# Fitting a helical minibinder to FliW

A binding surface that mixes greasy and charged side chains poses a double problem: a partner must cover the nonpolar atoms closely, yet leave each polar group with either water or a new bonding partner. The site on the Paenibacillus flagellar assembly factor FliW is such a surface, with methionine, phenylalanine and isoleucine lying among the acidic residues and backbone groups of its strands and loops.

Target sequence: MMQIQSQAYGLLEVEEEQIYSFEPGILGLTEIKQYALFPMKDTPFYVLHALQDQVSFILLPSHEVVENYSFRIPEDIISLMEISSPEDVGVMLIVNIQEENLYVNLMAPVLLAPHSRKGCQYVIKDQEFPIRHPLQVKEGK

Starting binder, 67 residues: MESLFEEFEKLLNESDDIFVIVERVSKVGKESKEDGEKMIEQVKNHYEEKGDEKKLKIFLKILKVIQ

All structures and binding outcomes described here come from computation, and none has been tested by experiment.

The binder engages mainly through helices 2 and 4. Its Phe19, Ile58 and Ile62 meet a hydrophobic patch formed by FliW Met40, Phe45, Ile58, Ile97 and Leu102, while polar side chains face FliW Tyr9, Asp42 and Glu100. Every mutation is in the binder, and each mutant is compared with its parent, the best design up to that point.

## Val20Lys and Glu23Leu

Together, Val20Lys and Glu23Leu are expected to reduce affinity. In the parent these helix 2 residues rest against FliW Tyr9 and Met40, respectively, but the mutant cannot be placed reliably. Putting a charge where valine covers an aromatic ring may be costly, although either mutation could be responsible. Neither is kept.

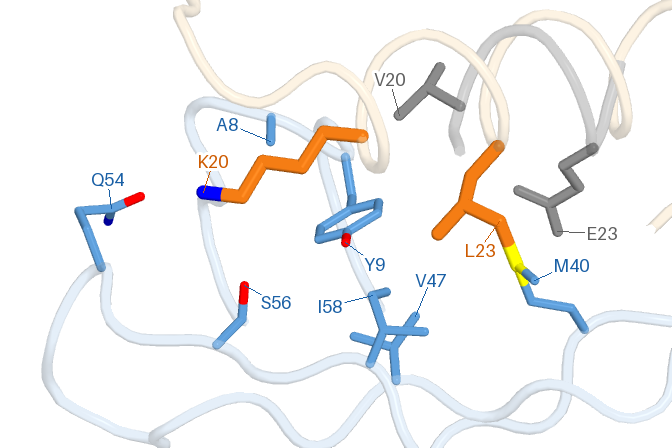
Val20Lys and Glu23Leu near FliW Tyr9 and Met40, with old side chains gray, new ones orange and target residues blue. Here and below, any dashes link polar atoms that lie close in one sampled model; the text follows the consensus of the predictions, so the two can differ.

## Glu2Leu and Ile66Ala

Predicted affinity increases greatly with Glu2Leu and Ile66Ala, and this mutant becomes the parent. Loop position 2 makes no lasting target contact in either form. On helix 4, Ile66 touches FliW Thr43, Pro44 and Phe45, whereas alanine reaches only Thr43. Binder Ser26 also trades its hydrogen bond to the FliW Asp42 backbone for simple contact, and binder Ile58 leaves FliW Asn101. These losses do not readily explain a gain; alanine may relieve crowding, but its effect is not isolated.

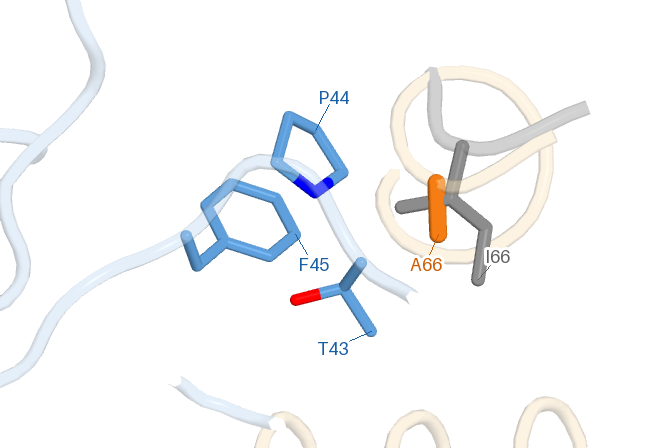
Ile66Ala beside FliW Thr43, Pro44 and Phe45.

## Ser26Asn

The Ser26Asn mutant is expected to be a much weaker binder. Serine on helix 2 lies against FliW Asp42, and asparagine forms a hydrogen bond to that residue's backbone. The bond perhaps fails to repay the cost of accommodating and dehydrating a larger amide. Serine stays.

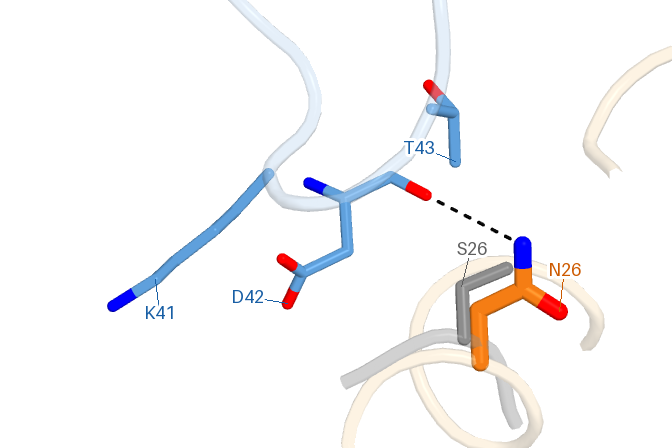
Ser26Asn beside FliW Lys41, Asp42 and Thr43.

## Phe19Trp and Lys61Gly

Combining Phe19Trp with Lys61Gly is predicted to destabilize the complex severely, so the parent stands. Phe19 on helix 2 nestles among FliW Met40, Phe45, Ile58 and Ile97, while Lys61 on helix 4 hydrogen-bonds to FliW Asn101 and the Glu100 backbone. No convincing arrangement emerges for the mutant. The indole may be too large, and glycine both removes the bonding amine and tends to loosen helices.

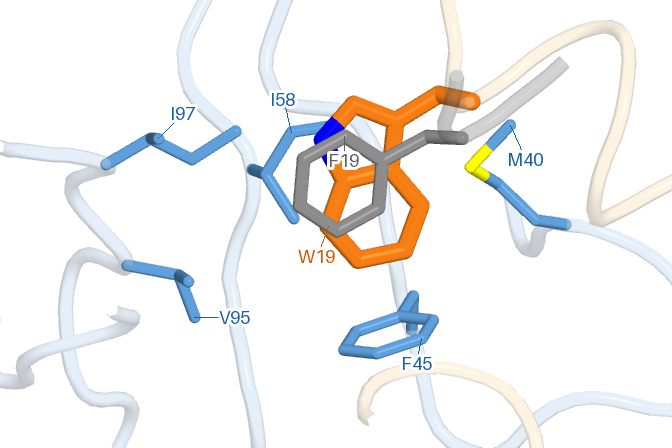
Phe19Trp, overlaid on the parent's pose, among FliW Met40, Phe45, Ile58 and Ile97.

## Lys27Val and Lys57Arg

Predicted binding is improved by Lys27Val with Lys57Arg, and both are carried forward. On helix 2, Lys27 only grazes FliW Asp42, whereas valine settles against FliW Lys41, which binder Glu23 now touches too. On helix 4, arginine preserves the salt bridge from position 57 to FliW Glu100. The benefit could come from the new packing, from the broader charged group of arginine, or from both.

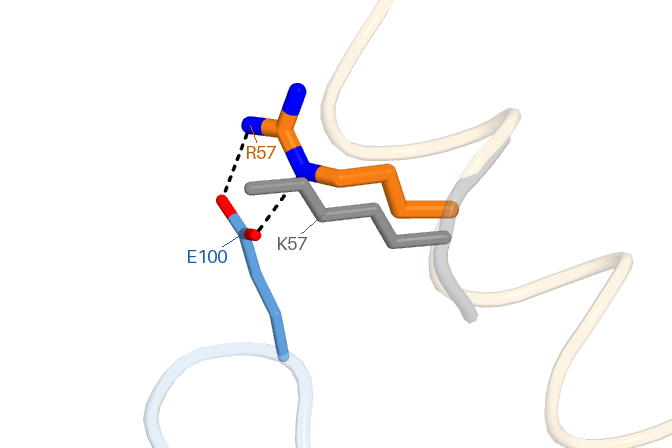
Lys57Arg facing FliW Glu100.

## Asp17Ile and Phe19Ile

With Asp17Ile and Phe19Ile, predicted affinity decreases sharply, and both are dropped. The parent's loop residue Asp17 hydrogen-bonds to FliW Tyr9, which an isoleucine side chain cannot do. At position 19, a branched aliphatic group may fill the hydrophobic patch less well than a flat ring. The mutant's binding geometry is too uncertain to settle which matters more.

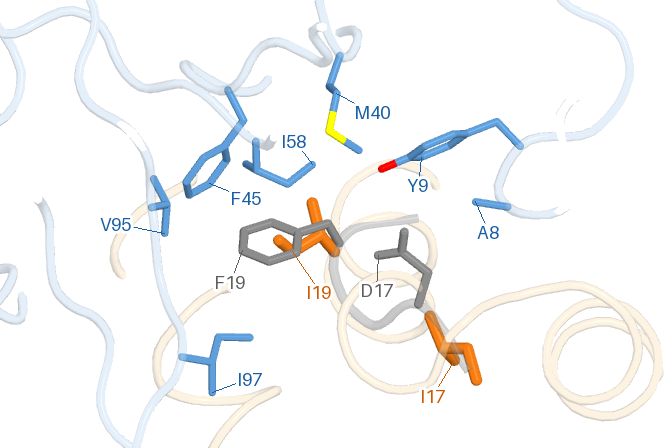
Asp17Ile and Phe19Ile near FliW Tyr9, Met40, Phe45 and Ile97.

## Glu23Tyr and Ser26Ala

The helix 2 pair Glu23Tyr and Ser26Ala is expected to reduce affinity greatly and is not retained. Glu23 lies along FliW Met40 and Lys41 and hydrogen-bonds to the Lys41 backbone. Tyrosine instead contacts FliW Tyr9, Leu12 and Met40, while Ala26 leaves FliW Asp42 and just brushes Lys41.

Binder Phe19 and Val20 gain nonpolar contacts, but Asp17, Val27 and Lys30 lose their links to FliW Tyr9, Lys41 and Asp42, respectively. Extra hydrophobic contact apparently does not compensate for these losses along the target's loops.

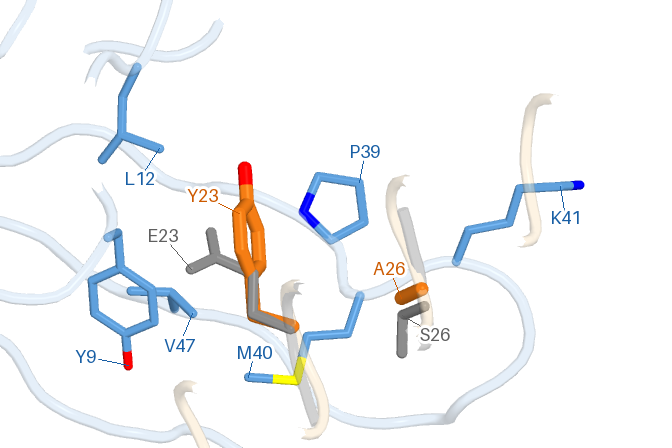
Glu23Tyr and Ser26Ala near FliW Tyr9, Leu12, Met40 and Lys41, with the parent overlaid on the new pose.

## Asp17Asn

Asp17Asn is predicted to stabilize the complex and joins the parent. The loop residue's hydrogen bond moves from FliW Tyr9 to the backbone of FliW Ala8. Asparagine is about the size of aspartate, but it is neutral and can donate hydrogen bonds as well as accept them, which plausibly suits this stretch of backbone.

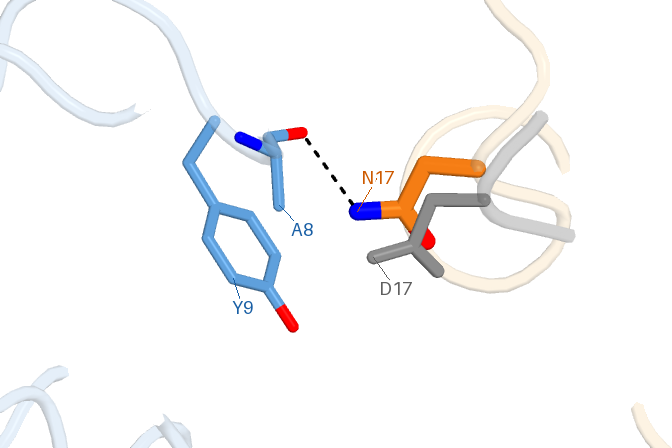
Asp17Asn beside FliW Ala8 and Tyr9.

## Asn17His

At the same position, Asn17His gives what is expected to be a far weaker binder. The parent's amide bonds to the FliW Ala8 backbone, whereas the histidine mutant has no dependable docked structure. Imidazole can also donate a hydrogen bond, so size and geometry probably matter here too. Asparagine remains.

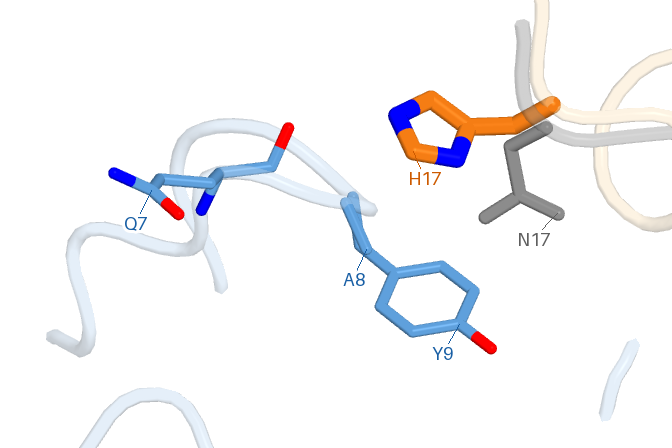
Asn17His, overlaid on the parent's pose, near FliW Gln7, Ala8 and Tyr9.

## Lys54Arg

Predicted binding is essentially unchanged by Lys54Arg. Either side chain reaches from helix 4 to lie against FliW Glu100, suggesting that this contact does not distinguish between the two long cations. The parent keeps lysine.

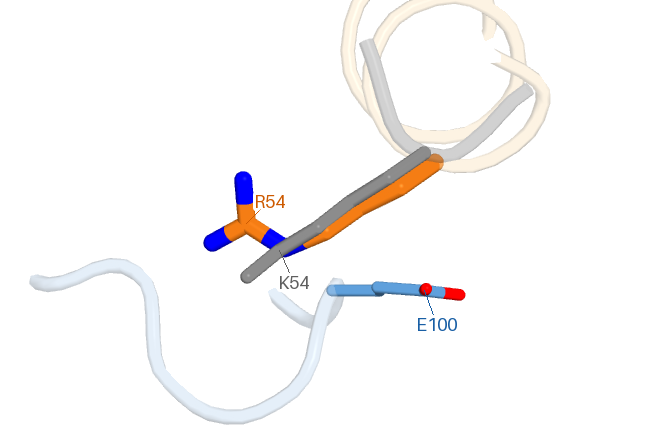
Lys54Arg next to FliW Glu100.

## Lys30Arg and Ile62Trp

Lys30Arg with Ile62Trp is predicted to destabilize the complex greatly, and the pair is discarded. In the parent, Lys30 on helix 2 forms a salt bridge with FliW Asp42, and Ile62 on helix 4 fits against FliW Phe45 and Leu102. The mutant finds no well-defined placement. Since arginine conserves the charge, crowding by tryptophan is the likelier cause, though unproven.

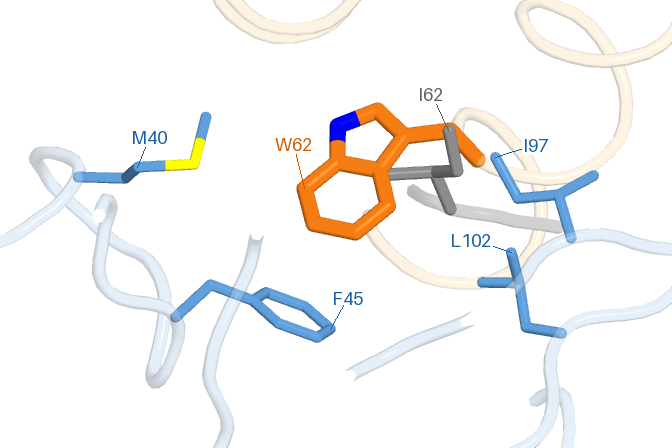
Ile62Trp among FliW Met40, Phe45, Ile97 and Leu102.

## Val27Tyr and Arg57Tyr

Introducing Val27Tyr and Arg57Tyr causes a large decrease in predicted affinity. Tyr27 still touches FliW Lys41, but Tyr57 merely leans on FliW Glu100 where arginine forms a salt bridge. Binder Lys61 also loses its hydrogen bond to the Glu100 backbone. Weaker polar pairing is a reasonable explanation, although bulk at position 27 may contribute. The parent is retained.

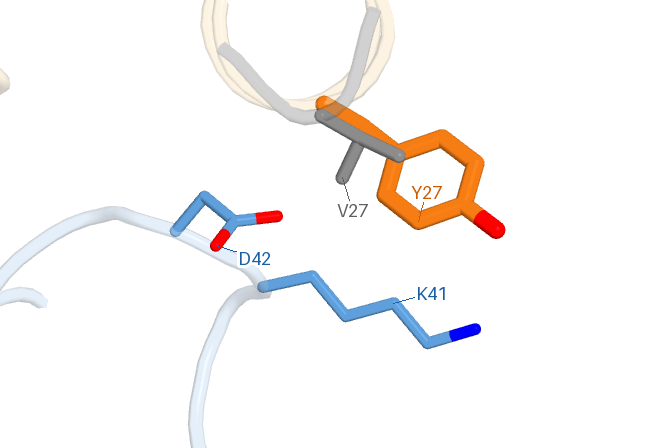
Val27Tyr beside FliW Lys41 and Asp42.

## Ile58Val and Ile62Val

Shortening two helix 4 side chains, through Ile58Val and Ile62Val, is expected to reduce affinity markedly. Binder position 58 loses its steady contact with FliW Ile97 and Glu100, position 62 keeps FliW Phe45 but loses Leu102, and the binder shifts. Each valine lacks only one methylene group, so the patch appears to demand a close fit. Both isoleucines stay.

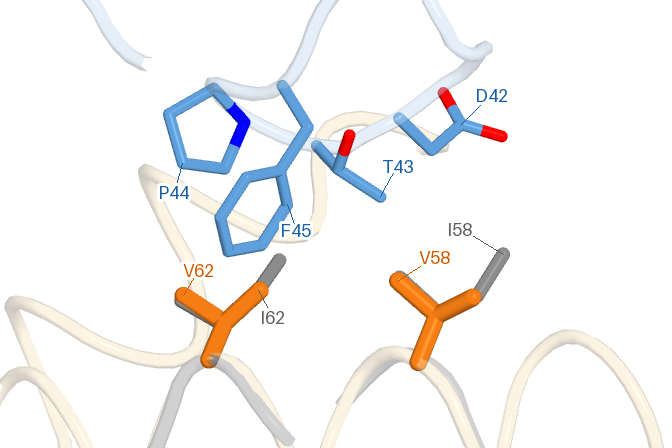
Ile58Val and Ile62Val with FliW Asp42 through Phe45, the parent overlaid on the new pose.

## Phe19Arg and Ser26Ala

Predicted binding is greatly reduced by Phe19Arg with Ser26Ala, and neither is adopted. The parent sets Phe19 in the hydrophobic patch and Ser26 against FliW Asp42; the mutant yields no trustworthy model of the complex. Burying a charged guanidinium group among nonpolar side chains would probably be expensive.

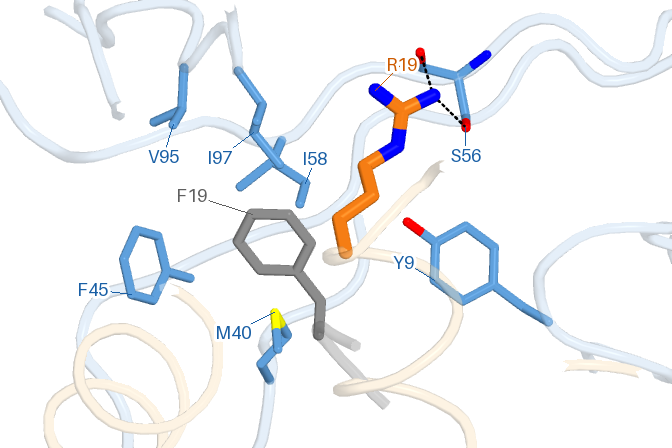
Phe19Arg among FliW Met40, Phe45, Ile58 and Ile97.

## Ser26Ala

Alone, Ser26Ala leaves predicted affinity about the same, and the parent keeps serine. Alanine touches FliW Asp42 as serine does, so the hydroxyl seems dispensable. This points to Phe19Arg as the damaging mutation in the preceding mutant and, less directly because the parent differs, to Glu23Tyr in the earlier pair.

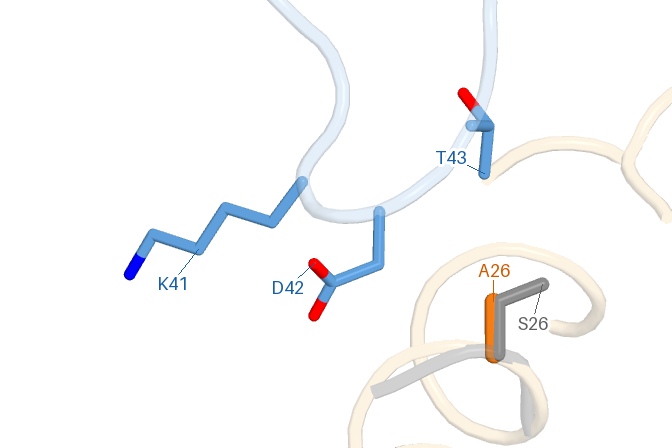
Ser26Ala beside FliW Lys41, Asp42 and Thr43.

## Lys30Asn and Ala66Met

The mutant carrying Lys30Asn and Ala66Met is expected to be a weaker binder and is set aside. Asn30 still touches FliW Asp42 but cannot form the salt bridge. Met66 extends beyond FliW Thr43 to Pro44 and Phase45, as the original isoleucine does. Meanwhile binder Val65 loses FliW Phe45, and binder Asn17 gains contact with FliW Tyr9. The lost ion pair, crowding at position 66, or both could account for the result.

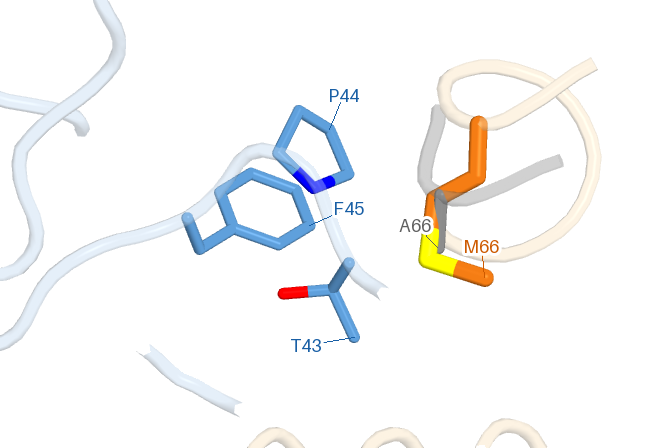
Ala66Met beside FliW Thr43, Pro44 and Phe45.

## What FliW asks of a binder

The best design overall carries Glu2Leu, Asp17Asn, Lys27Val, Lys57Arg and Ile66Ala. Its interface is modelled with confidence, and it is expected to be a much stronger binder than the starting design.

Final sequence: MLSLFEEFEKLLNESDNIFVIVERVSVVGKESKEDGEKMIEQVKNHYEEKGDEKKLRIFLKILKVAQ

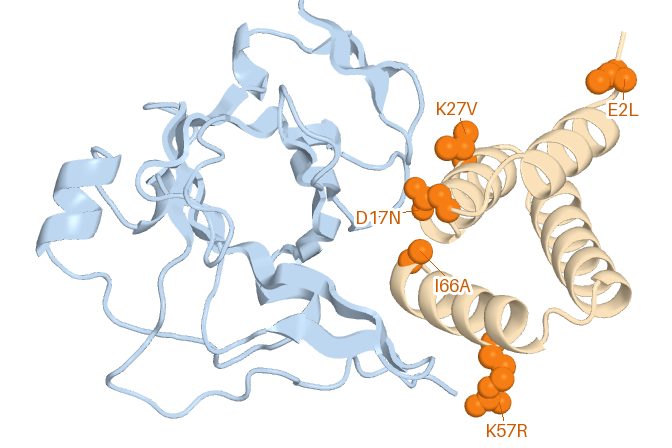
The final complex, with FliW pale blue, the binder pale orange and side chains that differ from the start as orange spheres.

The predictions favor a closely fitted hydrophobic center, with binder Phe19, Ile58 and Ile62 covering the patch around FliW Phe45 and Ile97, flanked by binder Val20 and Val65. Every mutant that enlarges, shrinks or charges one of the three central residues fares much worse, although each carries two mutations.

Around that center, the predictions favor matched polar partners: binder Lys30 for FliW Asp42, binder Arg57 and Lys61 for FliW Glu100 and Asn101, and binder Glu23 for the FliW Lys41 backbone. In the binder, asparagine is preferred to aspartate or histidine at position 17, position 26 suits a small residue, and position 54 accepts lysine or arginine. Valine at 27 and alanine at 66 are also favored, though only as members of pairs. The changes to avoid are those that disturb the central fit, add bulk at 17 or 26, or give up salt bridges for more nonpolar contact.